# Single substitutions in a nanobody against CzrA

The target is the HTH-type transcriptional repressor CzrA.

Target sequence: MITIKDEEILFDLADLFKVFGDSTRLRIMNVLFSGPTSVGEIAEILDMSQSAISHQLKSLKGNNLVSSKRSGRSMYYELADDHVKTIFMTGLEHIKE

Starting nanobody, numbered sequentially along the chain: QVQLVESGGGMVQPGGSLRLSCAASGFTFSSYDMSWVRRAPGKGPEWVSNISWNGGKTFYADSVKGRFTISRDNAKNTLYLQMNSLKPEDTALYYCVKIYVSLGELSESWGQGTQVTVSS

Co-folded model of the target and the binder:
């Protein structure tokens, strides 16, 4: 059991989970498990406009859940690190139990 | 030059309704997707809703789905957000945003915002 004595850290943790708490953002992160993916590809896979996907990616990137890199004329996104993947997968495993 | 002027904010009790408007000028409004973004006190921007250039597709954040309706009138160069069943957590500065994606990069032009306060 982890004992957290600083309430500000718990508030930050709650804010992190609020970012996870949107189905569109979770669907985007699920797409990114396959590797770096362009805005256009994400939009097509999810049947959403590129502008809507880009807004969500900006939110995810601003909260350090995804990172971006330009390759040629396209911007590609990927999950920021293994901790993000672990959080997503642990939550999914819990739901499936 | 792009100008986006939001109006229609105010104070309302929980469960109430408000309709926000955004008057657009300085660009061909009907050629661009538009968005509403809100910023609650002490929080970063939160995307609320998106509407395609012709009004044919709309998208909503889970937190507002079923309560808010985005629309546009391209003849009047006006974007709207109908907000029903308002909650204290909807309290925020609401921004009208012109959005454009080119080469995978998002470009945004923001209005000044209109304040919505939901409290009993």
């Amino acid at each position: 059991m982890i004992t957290i004595k600083d309430e500000e850290i718990l508030f930050d943790l709650a804010d992190l989970f609020k970012v996870f708490g949107d189905s569109t953002r979770l669907r985007i992160m699920n797409v990114l498990f396959s590797g770096p993916t362009s805005v256009g590809e994400i939009a097509e896979i999810l049947d959403m406009s590129q502008s809507a996907i880009s807004h969500q990616l900006k939110s995810l990137k601003g909260n350090n859940l995804v990172s971006s890199k330009r390759s040629g004329r396209s911007m590609y996104y990927e999950l920021a690190d293994d901790h993000v993947k672990t959080i997503f997968m642990t939550g999914l495993e819990h739901i499936k139990e | 030059q792009v100008q986006l002027v939001e109006s229609g904010g105010g104070m309302v009790q929980p469960g109430g309704s408000l309709r926000l408007s955004c008057a657009a000028s300085g660009f061909t409004f009907s050629s661009y997707d538009m968005s509403w973004v809100r910023r609650a006190p002490g929080k970063g921007p939160e995307w609320v809703s998106n509407i395609s250039w012709n009004g044919g597709k709309t998208f909503y954040a889970d937190s507002v789905k079923g309560r808010f309706t985005i629309s546009r009138d391209n003849a009047k160069n006006t974007l709207y957000l109908q907000m029903n069943s308002l909650k204290p957590e909807d309290t925020a500065l609401y921004y009208c945003v012109k959005i454009y994606v080119s080469l995978g990069e998002l470009s945004e032009s923001w209005g000044q915002g209109t304040q919505v306060t939901v409290s009993s």

All structures and binding effects described here are computed predictions, not measurements.

## I99P

In the starting design, binder I99 in CDR3 rests against target S51 and H55. Predicted affinity after I99P stands far below that of the start, which remains the running best. The candidate has no reliable placement on the target. Proline removes a backbone NH and restricts the chain, so it may distort CDR3.

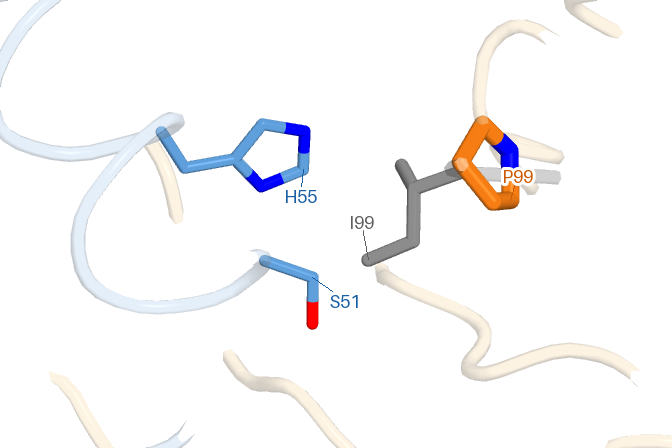
I99P overlaid on the earlier pose, with the old side chain in gray, the new one in orange and target S51 and H55 in blue. Here and below, any dashes link polar atoms that lie close in one sampled model; some don't hold up in repeat predictions, and the text doesn't count them.

## E108R

Binder E108 in CDR3 forms a hydrogen bond to target H55 and a salt bridge with target K58. With E108R, predicted binding deteriorates sharply versus the running best. No dependable complex emerges, probably because arginine puts a positive charge beside the target lysine.

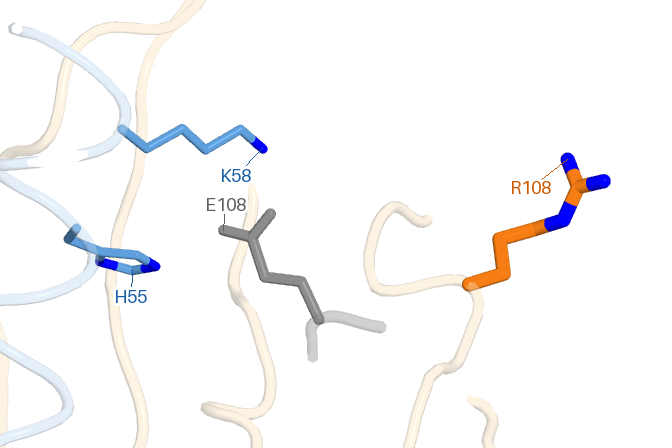
E108R overlaid on the earlier pose, with target H55 and K58.

## E105K

Binder E105 in CDR3 lies against target R70 and M75 and forms a salt bridge with the arginine. For the modelled complex, E105K is a strongly affinity-reducing change. The binder's position becomes uncertain. Reversing the charge likely turns attraction to target R70 into repulsion.

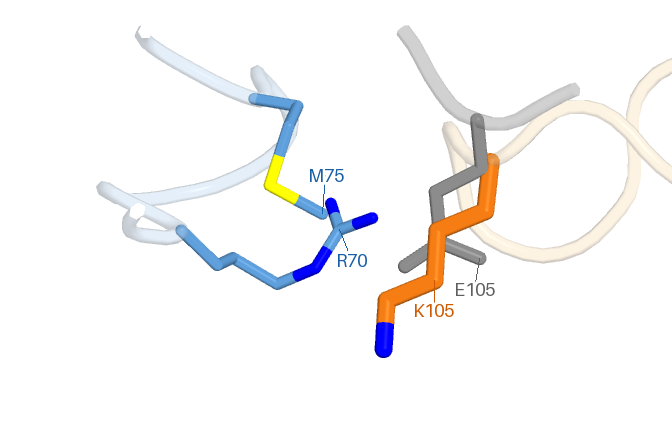
E105K overlaid on the earlier pose, with target R70 and M75.

## N50F

Binder N50 in CDR2 hydrogen-bonds to target S51 and touches target A52. Computed affinity after N50F falls far below that of the running best. The candidate cannot be placed with confidence. Phenylalanine has no side-chain group to replace the hydrogen bond, and its ring may crowd the target helix.

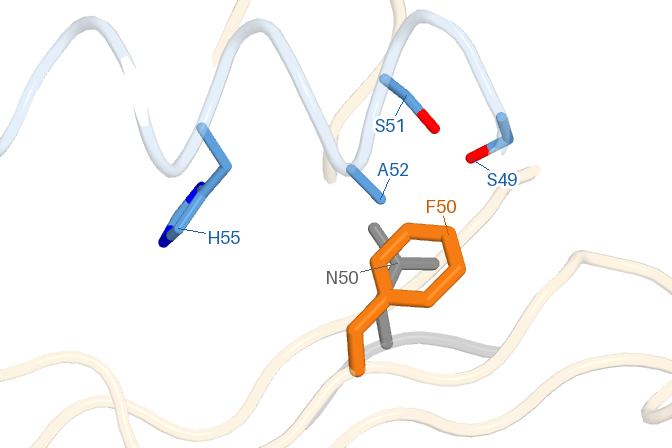
N50F with target S49, S51, A52 and H55.

## L103E

Binder L103 in CDR3 makes a backbone hydrogen bond to target R70 and leans on target R73. With L103E, predicted binding improves, and this candidate becomes the running best. Glutamate keeps both contacts, while binder L106 gains contact with target K58. A negative charge near two arginines plausibly explains the gain, although this model shows no new salt bridge.

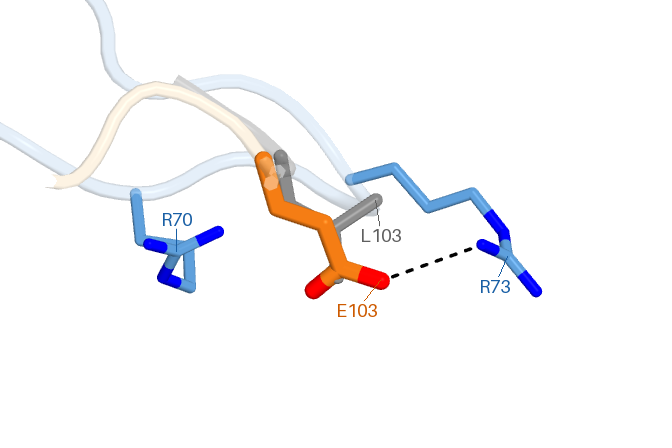
L103E with target R70 and R73.

## V97L

Binder V97, at the base of CDR3, has no consistent contact with the target. V97L is predicted to be an affinity-enhancing change and is carried forward with L103E. The longer leucine only grazes target H55, and binder E105 loses its packing against target R70. These contacts do not readily explain the gain.

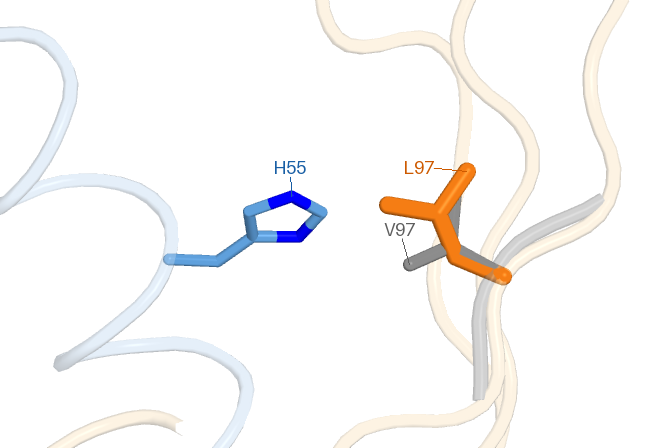
V97L with target H55.

## V101I

Binder V101 in CDR3 sits against target Q50 and S51. Expected affinity after V101I stands far below that of the running best. Isoleucine touches the same residues, and binder W47 gains contact with target H55, so the contacts leave the loss unexplained.

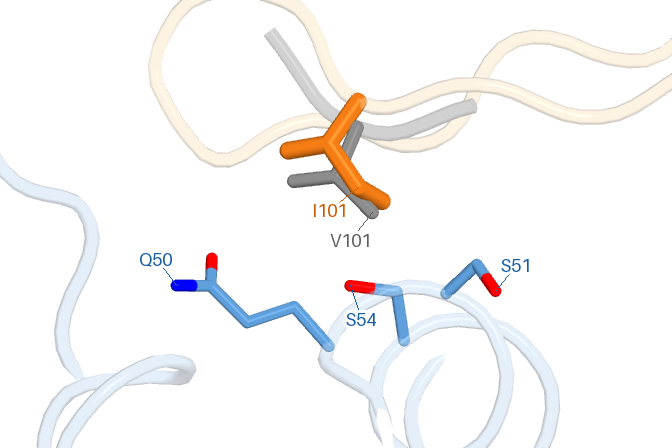
V101I with target Q50, S51 and S54.

## E103Y

In the running best, binder E103 makes its backbone hydrogen bond to target R70 and rests on target R73, now also forming a salt bridge with it. With E103Y, modelled binding deteriorates. Tyrosine still touches target R73, but both the hydrogen bond and the salt bridge disappear. Aromatic packing appears to be a poor replacement for them.

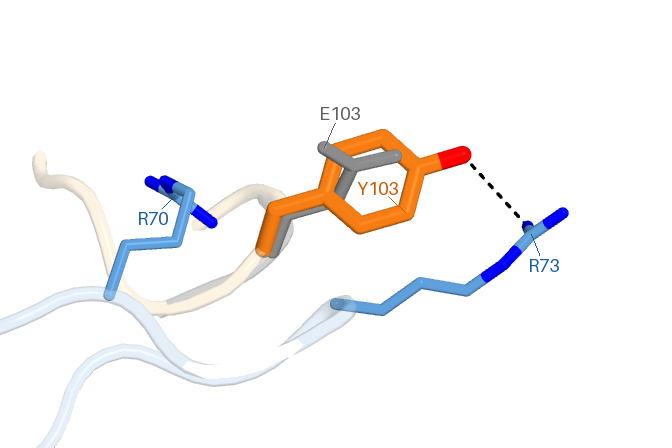
E103Y with target R70 and R73.

## I99N

Binder I99 contacts target S51 in the running best. For the modelled complex, I99N is an affinity-reducing change. Asparagine leaves the serine to touch and hydrogen-bond with target H55, while binder N50 switches its hydrogen bond from that histidine to target S51. Packing also shifts around binder W47, E105 and L106. The new polar contact apparently fails to compensate for the lost hydrophobic side chain.

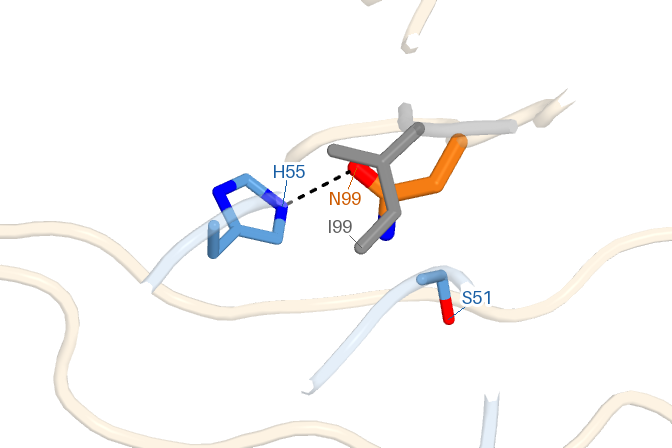
I99N with target S51 and H55.

## E103W

Binder E103 pairs its charge with target R73 and holds a backbone hydrogen bond to target R70. Predicted affinity after E103W lies far below that of the running best. Tryptophan preserves that hydrogen bond and the packing against target R73, but loses the salt bridge. Both aromatic substitutions suggest that the charge matters, though the contacts do not explain why tryptophan costs more than tyrosine.

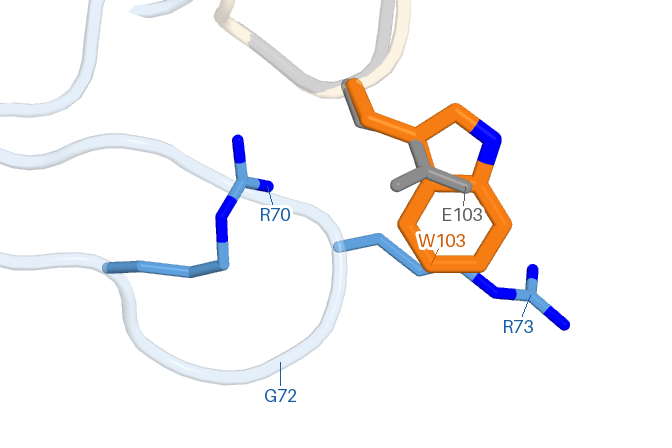
E103W with target R70, G72 and R73.

## N50D

Binder N50 hydrogen-bonds to target H55 in the running best. With N50D, computed binding deteriorates steeply. Aspartate keeps that bond and touches target A52, and binder D33 gains a hydrogen bond to target S49. The added contacts cannot account for the loss, which may reflect the cost of burying a charge.

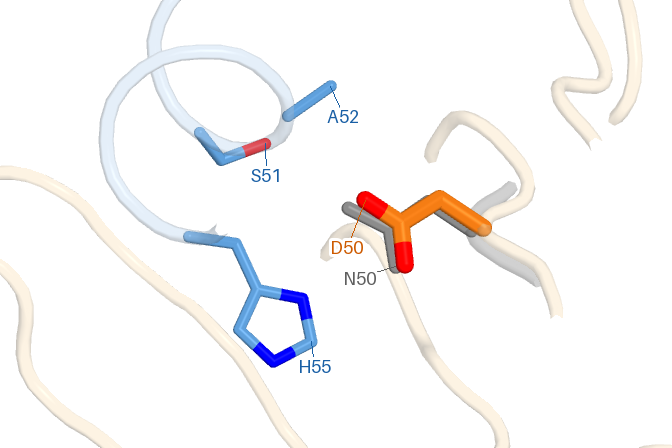
N50D with target S51, A52 and H55.

## D33R

Binder D33 in CDR1 touches target S51 and forms a hydrogen bond with it. D33R is predicted to be a strongly affinity-reducing change. No trustworthy binding arrangement results. Arginine is much longer and cannot accept a hydrogen bond as aspartate does, so it probably fits poorly against the serine.

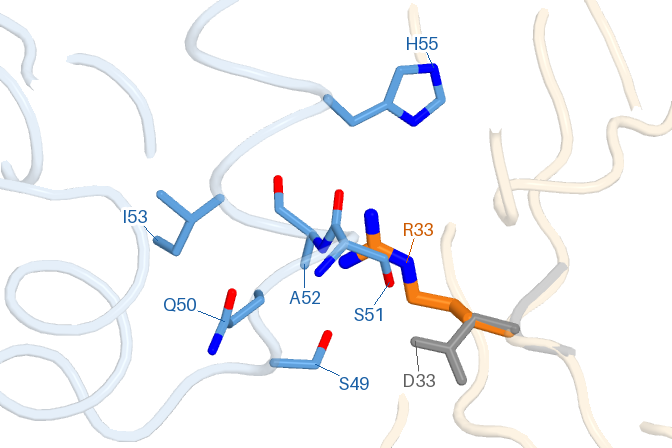
D33R overlaid on the earlier pose, with target S49 through I53 and H55.

## G104W

Binder G104 in CDR3 makes only glancing contact with target V39, S54, R73 and M75. Modelled affinity after G104W stands far below that of the running best. The complex is no longer well defined. The glycine may occupy a space too tight for tryptophan, or allow a loop shape that larger residues disfavor.

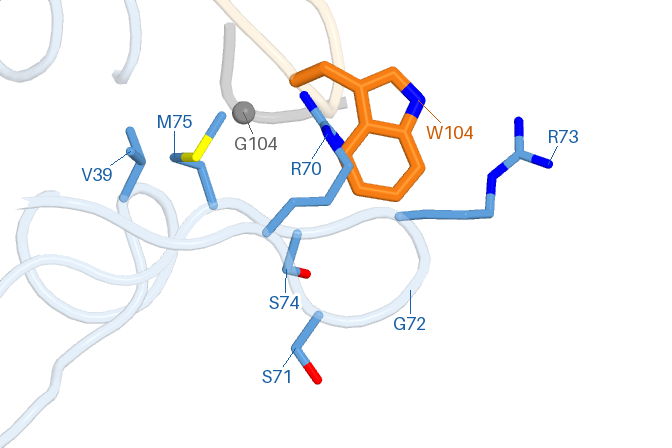
G104W overlaid on the earlier pose, with target V39 and R70 through M75.

## N50I

Binder N50 offers a small amide side chain and a hydrogen bond to target H55. With N50I, predicted binding deteriorates versus the running best. Isoleucine lies against target A52 and H55 without that bond. Binder L106 loses contact with the histidine, while binder K43 gains a salt bridge with target D15. Nonpolar packing seems insufficient to replace the neutral hydrogen-bonding group.

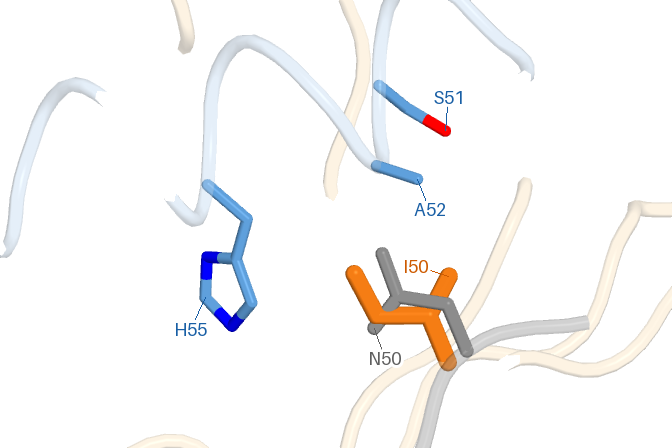
N50I with target S51, A52 and H55.

## I99L

Binder I99 presents a branched hydrophobic side chain to target S51. For the modelled complex, I99L is an affinity-enhancing change, and it joins V97L and L103E in the running best. Leucine touches the same serine, so no new contact explains the gain. Unlike proline or asparagine, it retains an extended aliphatic side chain, and its different branching may fit better than isoleucine's.

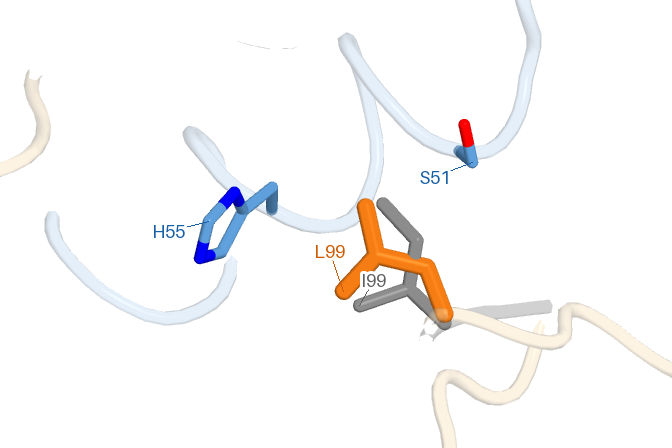
I99L with target S51 and H55.

## N50D in the L99 background

With L99 in place, binder N50 touches target A52 and hydrogen-bonds to target H55. Predicted affinity after N50D stands far below that of the running best. Aspartate keeps the alanine contact but loses the hydrogen bond. Binder W47 gains contact with target H55, and binder L106 parts from target K58. Large losses in both backgrounds, with or without the bond, point to the charge as the likely problem.

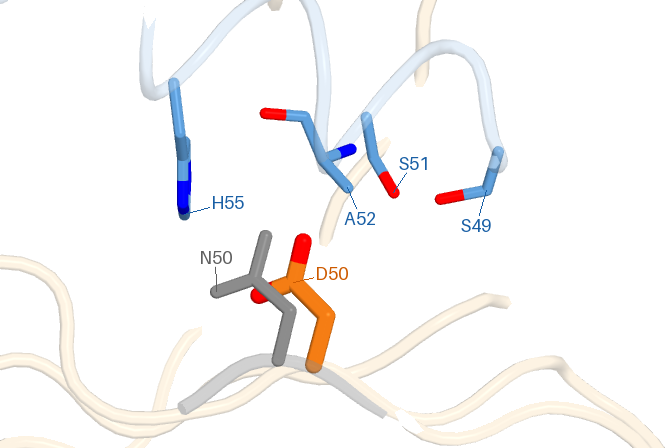
N50D with target S49, S51, A52 and H55.

## E108D

Binder E108 hydrogen-bonds to target H55 and lies against target K58, forming a salt bridge. With E108D, expected binding deteriorates greatly versus the running best. The candidate finds no convincing position on the target. Aspartate keeps the charge but is one methylene shorter, which suggests that reach matters as well.

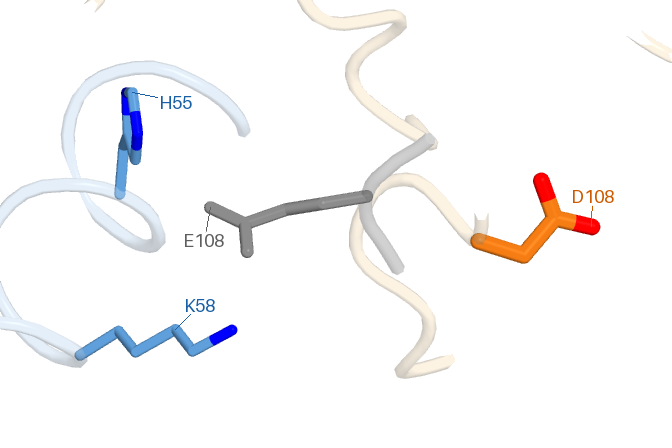
E108D overlaid on the earlier pose, with target H55 and K58.

## D33G

Binder D33 still touches and hydrogen-bonds to target S51. D33G is computed to be a strongly affinity-reducing change. Its placement on the target is unreliable. Since both glycine and arginine are costly here, the aspartate's specific interaction with the serine probably matters.

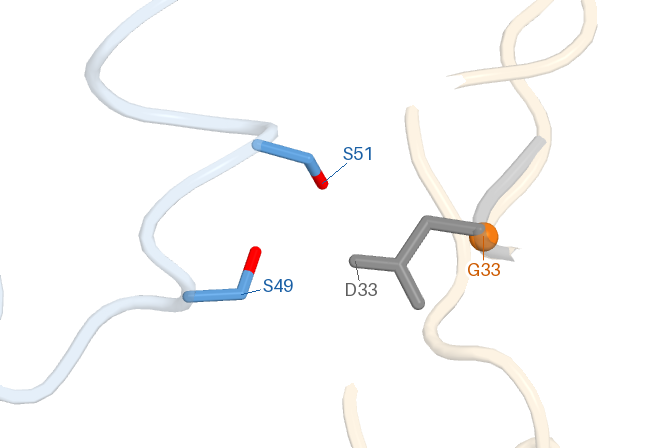
D33G overlaid on the earlier pose, with target S49 and S51.

## V97L, I99L and L103E together

The best candidate overall carries V97L, I99L and L103E. Its predicted binding is far better than that of the start, and its interface is modelled with confidence.

Final sequence: QVQLVESGGGMVQPGGSLRLSCAASGFTFSSYDMSWVRRAPGKGPEWVSNISWNGGKTFYADSVKGRFTISRDNAKNTLYLQMNSLKPEDTALYYCLKLYVSEGELSESWGQGTQVTVSS

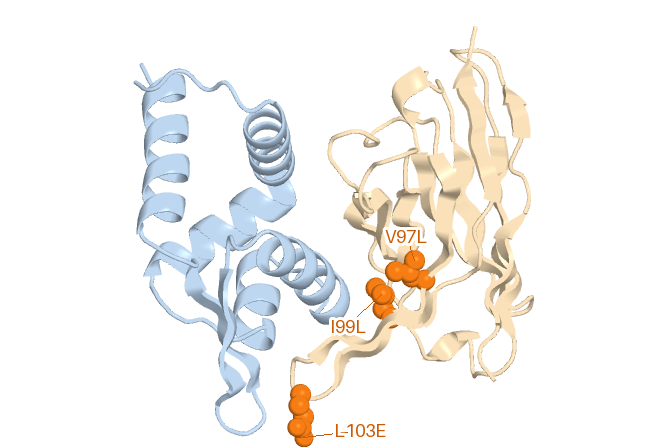
The whole final complex, with the target in pale blue, the binder in pale orange and the V97L, I99L and L103E side chains as orange spheres.

## What the predictions favor against CzrA

The predictions favor acidic CDR3 residues facing the target's basic ones: glutamate at binder 103 and 105 near target R70 and R73, and a full-length glutamate at binder 108 reaching target H55 and K58. Along the target helix bearing S51 and H55, they favor aspartate at binder 33, neutral asparagine at 50, leucine at 97 and 99, and valine at 101. Binder W47, K57, F59, D62 and L106 also contact the target, but their preferences are untested.

The substitutions to avoid are charge reversals at binder 33, 105 and 108, shorter side chains at 33 and 108, and aromatic rings at 50, 103 and 104. Proline or asparagine at 99 and isoleucine at 50 are also disfavored. Chemical similarity is no safeguard, since V101I, N50D and E108D each bring a large predicted loss.